Stepwise substitutions in an antibody Fv against a UPF0102 protein

An arginine on a helix, flanked in sequence by a leucine and a tyrosine, marked the site addressed on the UPF0102 protein USCGTAYLOR_00065 from Gammaproteobacteria. The binder was an antibody Fv of 222 residues. All structures were modeled, and every effect on binding was a prediction drawn from them, not a measurement.

Target sequence: MKTGERGAWAESIALRYLGARGLRLLTRNYRCLAGEIDIVMKDNDTLVFIEVRYRASTDYGSPLETINHTKQTRILKTASHYLLTHRMSTGHAPCRFDVVVVTGVKPCTEWIKAAFQA

Starting Fv: VH: EVQLVQSGAEVKKPGASVKVSCKASGYTFTDEFVYWVRQAPGQGLEWIGEIYTEPDYTNFNEKFKSRATLTVDTSTSTAYLELSSLRSEDTAVYYCARNGGMRYWGQGTLVTVSS VL: DIQMTQSPSSLSASVGDRVTITCKASQNINDDLAWFQQKPGKAPKGLIRSTSTLYSGVPSRFSGSGSGTDFTLTISSLQPEDFATYYCQQYRSFPPTFGQGTKVEIK

Computed backbone of the complex, before any changes:
């Protein structure tokens, strides 16, 4: 499985998992000049911006340690663009930034709520 | 009102294929997974696979991966399961389900495989 | 694959009884467990997700609890419409897998 195919597969696993947890999909693969966000969902009244990470095993370090400040900044800027573009539908909804880690080929999913802050 | 309406019962011989349809009524498949589950007579539930309404995302129970094909026709709001190389063990009611955690299910399609 | 084992396989109860059904996973699934209800001749429907979260419209007499490997569905005061087969399902590990079911019958 090539890197691009692995990423899309991991996103589909994450999307299924979060859907089963009751989140509602708004947009996937949201892009602007500032960057991209893998998944945008609604958790009740909370707008959730989700980064999906894949790892082959748990032998690697913390998933949060692999999301550097540059990546976080790009995600925050992209989320701001989303909010501006969708102002009529997002209103004053609280926002949250989550990480979903998909591990292995018979994958397990780990959901890390509020993984970083704006 | 939203319903998932499945195609009618089918009788097949071993080695044949079957294609079961699942149509949304009063609702368009958009940005959600459609799940497929089967139930052999008098038995429990077995998860087959899932397809996102955009065709880039399909995931299968490995048991079925070589024989199952999932498709969606968004213009008709219809999902399809095709299962090939049928055996008598494939005799079951086949269900489609939707909404995140499989909250809503179609009425089921009985597929009988016998010689 | 994660194996889900339900107990009992069947039970008989009267209207008004408290009914408890257990579900055991072969390995840790955190709280990633759902419950489904299937009436005879009908398709299943979702009752509970995330171990204890009822879907909208599900009566409050249904409740779920547990974590890790051991989970419970409770019906606090059984009603005539609750006679059905109940299934648990884990969705932490792929593929999702179901328990074998517990049939709740009229005593």

Numbering ran sequentially along each chain, with binder residues labeled VH or VL and all others belonging to the target. At the start, that arginine, R16, formed a salt bridge with VH E50 and lay against VH F33. A second arginine, R21, paired with VL D31 and VL D32, while VH Y52 covered L15, L25 and R28, and VL F94 rested on I13 and P107.

In step 1, with VH N99->F + VH M102->E + VL P96->I, the binder was predicted to grip the target better. VH N99, in CDR-H3, had made no stable contact, whereas the phenylalanine lay against R16 and A20. An aromatic ring can cover both an arginine's long side chain and an alanine's methyl group, which plausibly helped, although no substitution was tested alone. VH position 102 remained without a stable contact, and VL position 96 only grazed R16 before and after.

Elsewhere, VH Y57 reached I13, VL F94 reached R16, and VH G101 formed a backbone hydrogen bond with G19. VL D32 lost its contacts with Y17, and VL R49 stopped packing against R21. The variant became the current lead.

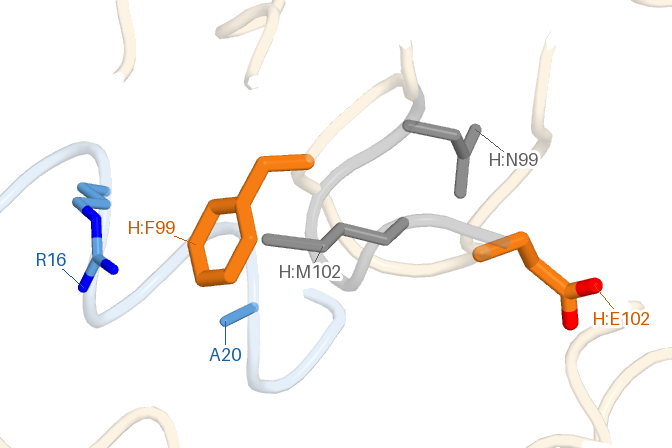
VH N99->F + VH M102->E with target R16 and A20, the old binder laid onto the new pose, showing old side chains in gray, new ones in orange and target residues in blue. Dashes in these pictures mark polar contacts in a single prediction; the description keeps to bonds found in a majority of the models.

In step 2, the model indicated that VH E50->Y + VH G100->W greatly weakened the interface. VH E50 had packed against R16 and balanced its charge, and VH G100 had just brushed G19 and A20. The variant could not be placed reliably on the target, so its new contacts were unknown. Loss of the salt bridge or crowding by tryptophan could have been responsible, and neither substitution was kept.

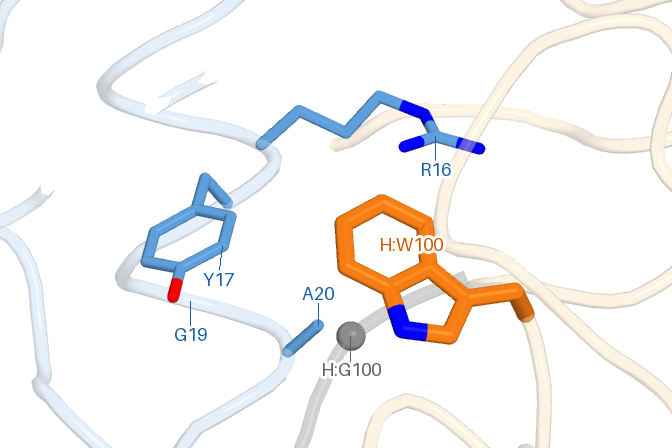
VH G100->W with target R16, Y17, G19 and A20, the variant laid onto the earlier pose.

Given VH Y57->H + VL R49->F in step 3, the model expected sharply diminished binding. VH Y57 had lain across W9, S12 and I13, and the framework residue VL R49 had donated a hydrogen bond to the backbone of R21. A phenylalanine side chain cannot make that bond, and histidine offers a smaller, more polar ring. With no dependable structure and both changed together, the cause stayed open, and the current lead stood.

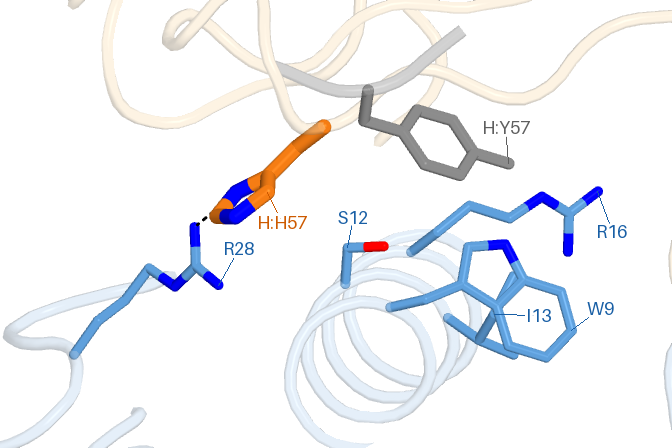
VH Y57->H with target W9, S12, I13, R16 and R28.

Judged against the current lead, the step 4 variant, VH Y57->W + VH G100->I + VL F94->K, had a far looser predicted hold. VL F94, in CDR-L3, had been seated among I13, R16 and P107. Lysine would put a positive charge beside R16 and withdraw a ring from a largely nonpolar patch, a plausible penalty, though the larger VH side chains may also have interfered. No convincing complex emerged, and the variant was dropped.

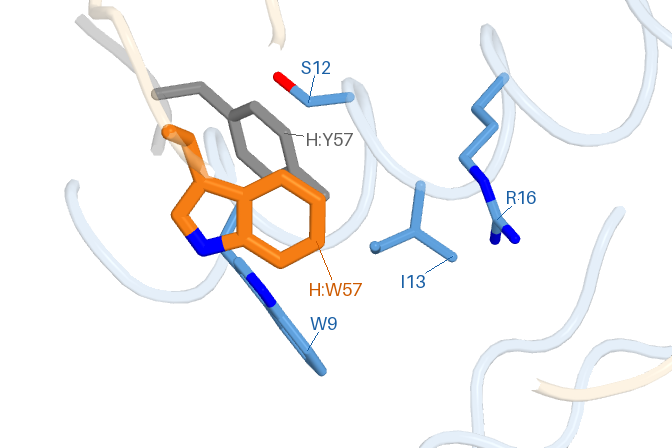
VH Y57->W with target W9, S12, I13 and R16.

In step 5, with VH Y52->F alone, the binder was predicted to grip the target far worse. This CDR-H2 tyrosine had packed against L15 in the current lead. Phenylalanine kept the ring and removed only the hydroxyl, yet the model could not settle on a binding position. The contacts did not explain so large an effect, and tyrosine stayed.

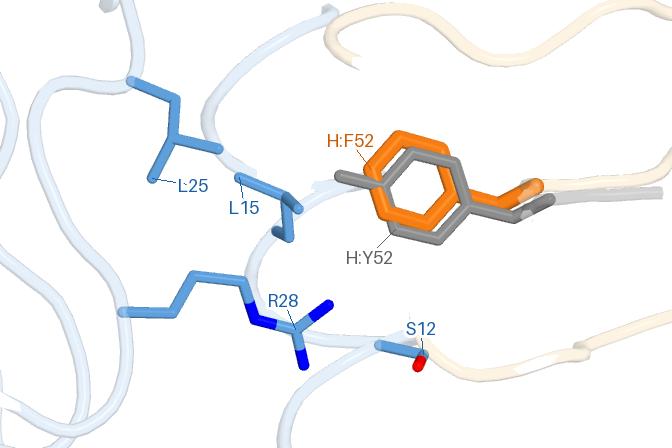
VH Y52->F with target S12, L15, L25 and R28.

In step 6, the model reported that VH Y52->T severely weakened the interface. A short, branched threonine would probably struggle to reach L15 as the tyrosine ring had, but there was no trustworthy structure to confirm this. Because phenylalanine had also fared badly in the same background, loss of the ring could not account for both results. The current lead was unchanged.

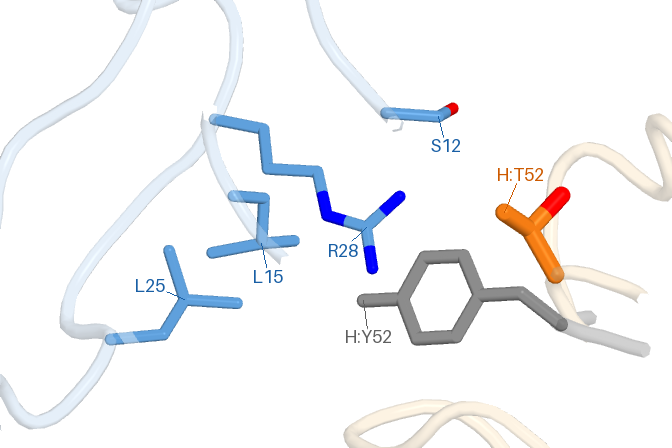
VH Y52->T with target S12, L15, L25 and R28.

Given VH P55->G + VH G100->M in step 7, the model expected improved binding. Where VH G100 had only skimmed G19 and A20, methionine packed against L15 and G19. A glycine such as G19 leaves open space on a helix surface, and a flexible, unbranched side chain seemed suited to lying across it toward the leucine. VH P55 had lightly touched A8, S12 and R28, and its replacement made no lasting contact, although it may have relaxed CDR-H2. VH D31 also gained packing against L25. Both substitutions entered the current lead, their separate shares unknown.

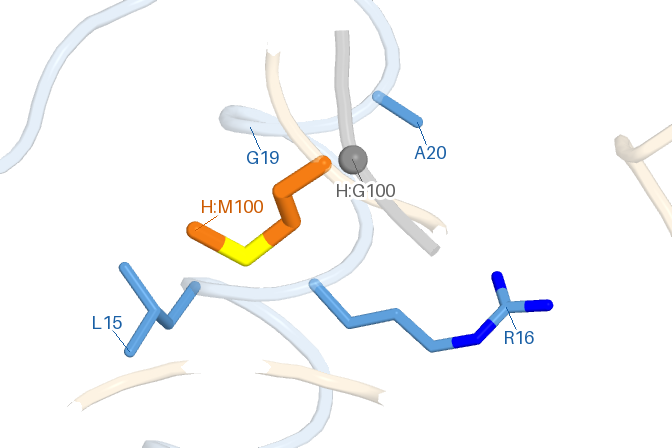
VH G100->M with target L15, R16, G19 and A20.

Against the current lead, the modeled hold of the step 8 variant, VH E54->D, was neither clearly firmer nor looser. Neither glutamate nor aspartate made a persistent contact with the target. Shortening the side chain while keeping its charge apparently changed little at the interface, and VH E54 was retained.

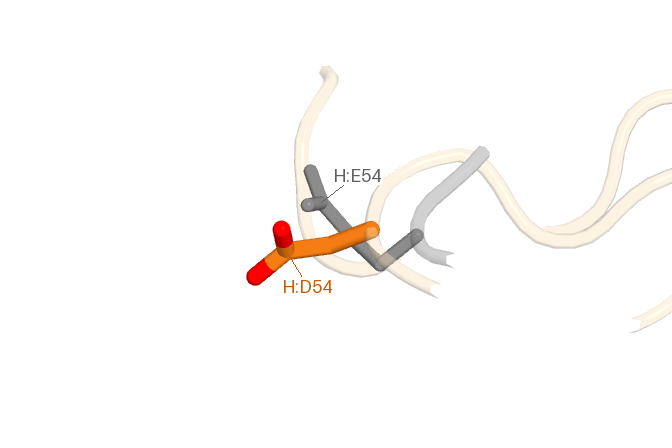
VH E54->D, with no target residue close enough to be drawn.

In step 9, with VL R49->W, the predicted grip on the target was far worse. The arginine had been hydrogen bonded to the backbone of R21, at the end of the helix, and the tryptophan variant found no reliable placement. A slender, positive donor probably suited that backbone better than a rigid, bulky ring. This single substitution also suggested that VL R49->F could have contributed to the result of step 3. The arginine stayed.

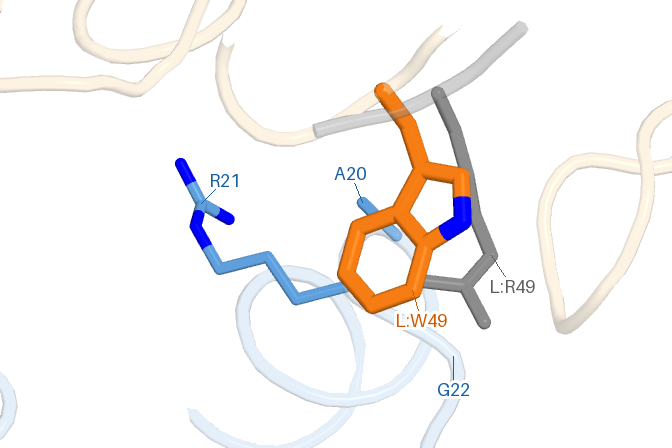
VL R49->W with target A20, R21 and G22.

In step 10, according to the model, VL D32->F + VL R49->Y greatly weakened the interface. Both original residues had engaged R21, the aspartate through a salt bridge and the arginine through the backbone. Their aromatic replacements, whose contacts could not be established, removed a complementary charge and added bulk. The result fitted the earlier variants with a ring at VL position 49, so the cost of losing VL D32 was uncertain. The pair was discarded.

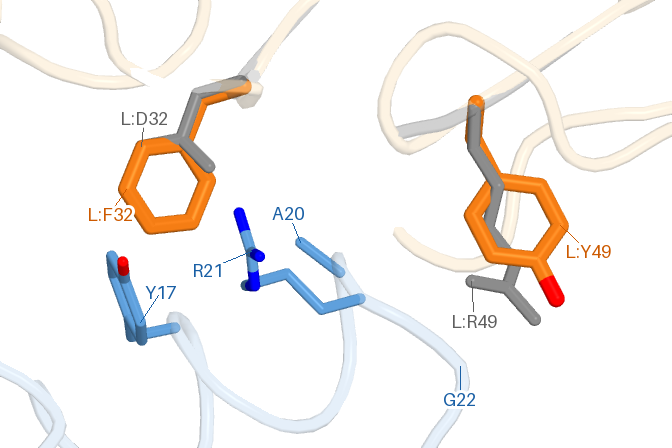
VL D32->F + VL R49->Y with target Y17, A20, R21 and G22, the variant laid onto the earlier pose.

Given VH D31->A + VH F33->S in step 11, the expected binding was much diminished. In CDR-H1, VH D31 had leaned on L25, and VH F33 had spanned S12, L15 and R16. Both replacements were smaller, and no credible complex was obtained. Removing the ring from the helix face was a likely cause, though not an isolated one, and the current lead was kept.

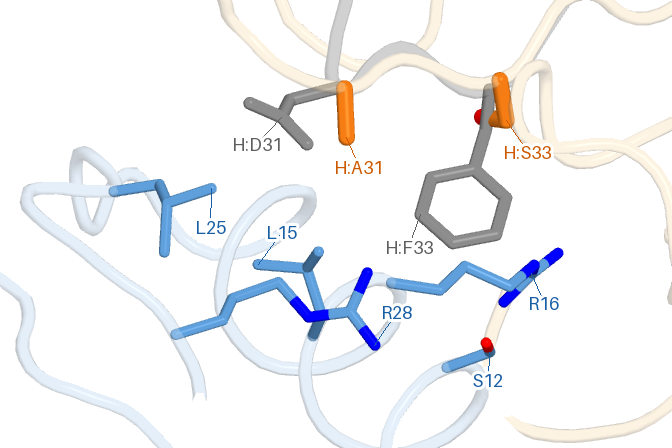
VH D31->A + VH F33->S with target S12, L15, R16, L25 and R28, the variant laid onto the earlier pose.

Compared with the current lead, the step 12 variant, VH E50->G + VH Y57->P + VH G101->N, had a much looser computed hold. It gave up the salt bridge to R16 and the ring over W9, S12 and I13, and added a side chain where VH G101 had grazed G19. Glycine and proline exchanges could also have altered the backbone, but the bound arrangement was too uncertain to tell. As in step 2, the loss of VH E50 was only one candidate explanation. Nothing was carried forward.

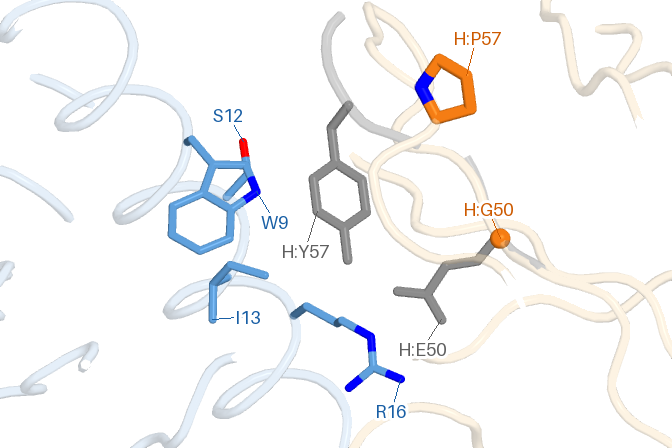
VH E50->G + VH Y57->P with target W9, S12, I13 and R16, the variant laid onto the earlier pose.

In step 13, with VH M100->Q + VL F94->I, the binder was predicted to grip far less well. Glutamine would bring a polar amide to the spot where methionine had covered L15 and G19. Isoleucine remained nonpolar but lacked the broad, flat face that VL F94 had presented to I13, R16 and P107. Either mismatch might explain why the variant had no well-defined position on the target, and it was set aside.

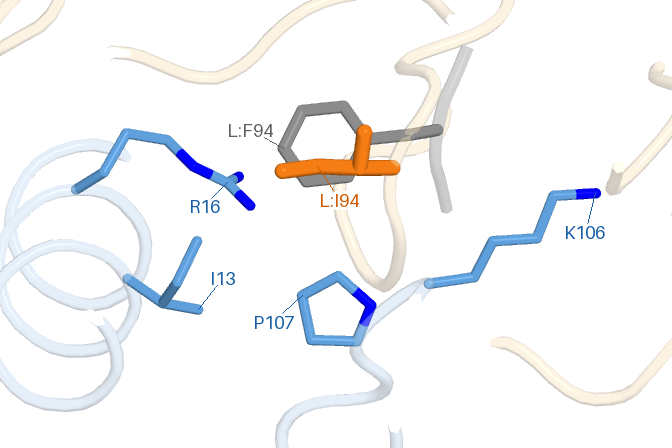
VL F94->I with target I13, R16, K106 and P107.

In step 14, the model indicated that VH Y52->F strengthened the interface. The tyrosine had by then been packing against L15 and hydrogen bonding to R28. Phenylalanine packed against both, and VH D31 gained a salt bridge with R28, so removing the hydroxyl may have freed that arginine for a charged partner. The same substitution had fared far worse in step 5, before VH P55->G + VH G100->M, which suggested that its effect depended on the surrounding loops. This time it joined the current lead.

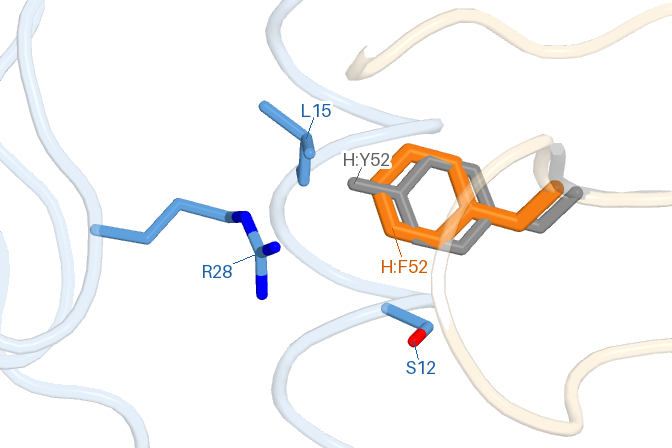
VH Y52->F with target S12, L15 and R28.

Given VH M100->W + VL R49->T in step 15, the model expected greatly diminished binding. Tryptophan may have been too bulky for the methionine's place on L15 and G19, and threonine was probably too short to reach the R21 backbone. No reliable structure distinguished these possibilities, and neither substitution was adopted.

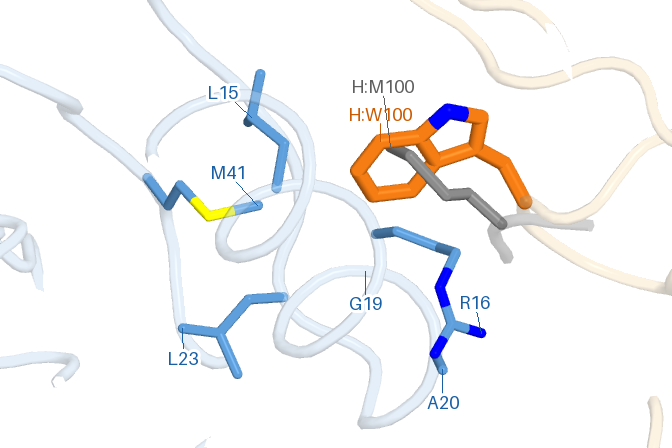
VH M100->W with target L15, R16, G19, A20, L23 and M41.

Judged against the current lead, the predicted hold of the step 16 variant, VL D32->N + VL F94->I, was far looser. Asparagine preserved the aspartate's size but not the charge that had paired with R21, and isoleucine again removed the ring from I13, R16 and P107. The complex could not be modeled with confidence. Sharing VL F94->I with step 13 made that substitution a suspect, although it was never tested alone. The current lead remained.

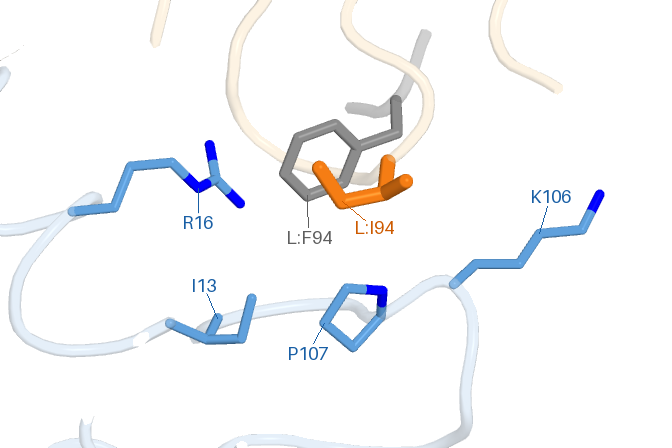
VL F94->I with target I13, R16, K106 and P107.

In step 17, with VH D31->N + VH Y57->G, the binder's modeled grip was better. VH N31 still lay against L25 and held R28 by a hydrogen bond in place of the salt bridge. VH G57 only brushed S12, giving up the tyrosine's packing on W9, S12 and I13. Meanwhile VH F52 reached S12, VH N59 hydrogen bonded to W9 and VL D1 formed a salt bridge with K106, while VH F33 lost contact with L15. Removing the large ring may have let the Fv settle differently, though the substitutions were not separated. Both were kept.

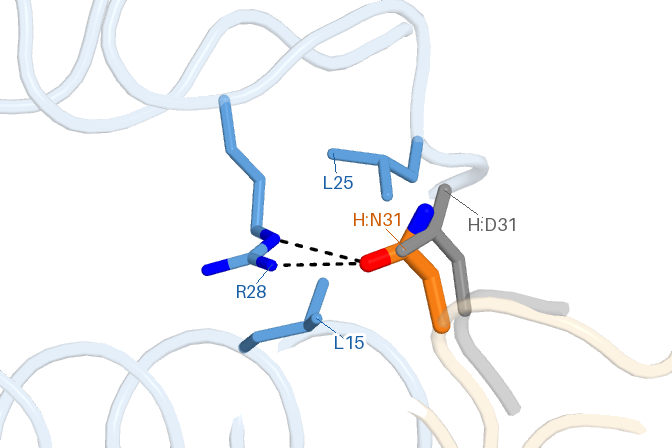
VH D31->N with target L15, L25 and R28.

The step 17 design was the best overall, with a confidently modeled interface and predicted binding far better than at the start. It carried VH D31->N + VH Y52->F + VH P55->G + VH Y57->G + VH N99->F + VH G100->M + VH M102->E + VL P96->I.

Final Fv: VH: EVQLVQSGAEVKKPGASVKVSCKASGYTFTNEFVYWVRQAPGQGLEWIGEIFTEGDGTNFNEKFKSRATLTVDTSTSTAYLELSSLRSEDTAVYYCARFMGERYWGQGTLVTVSS VL: DIQMTQSPSSLSASVGDRVTITCKASQNINDDLAWFQQKPGKAPKGLIRSTSTLYSGVPSRFSGSGSGTDFTLTISSLQPEDFATYYCQQYRSFPITFGQGTKVEIK

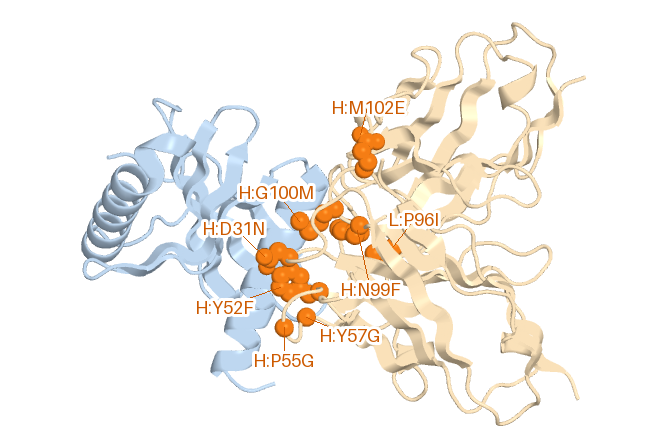
The whole final complex, with the target in pale blue, the binder in pale orange and side chains that differ from the start as orange spheres.

Overall, the predictions favored surrounding target R16 with an acid at VH position 50 and aromatic rings at VH positions 33 and 99 and VL position 94, with a flexible, nonpolar VH M100 lying across L15 and G19. On one flank, VL D31 and VL D32 matched the charge of R21. On the other, VH F52 and a polar residue at VH position 31 engaged R28, although that phenylalanine was favored only once VH G55 and VH M100 were present. A large side chain was not required at VH position 57, and either acid served at VH position 54.

The predictions disfavored replacing VL R49, particularly with a ring, even though its backbone hydrogen bond was not among the final contacts. They also went against threonine at VH position 52, and against variants that removed the charge of VH E50 or VL D32, took the ring from VH F33 or VL F94, or placed tryptophan, isoleucine or glutamine at VH position 100. Most of these preferences came from combined substitutions and so remained inferences about any single position.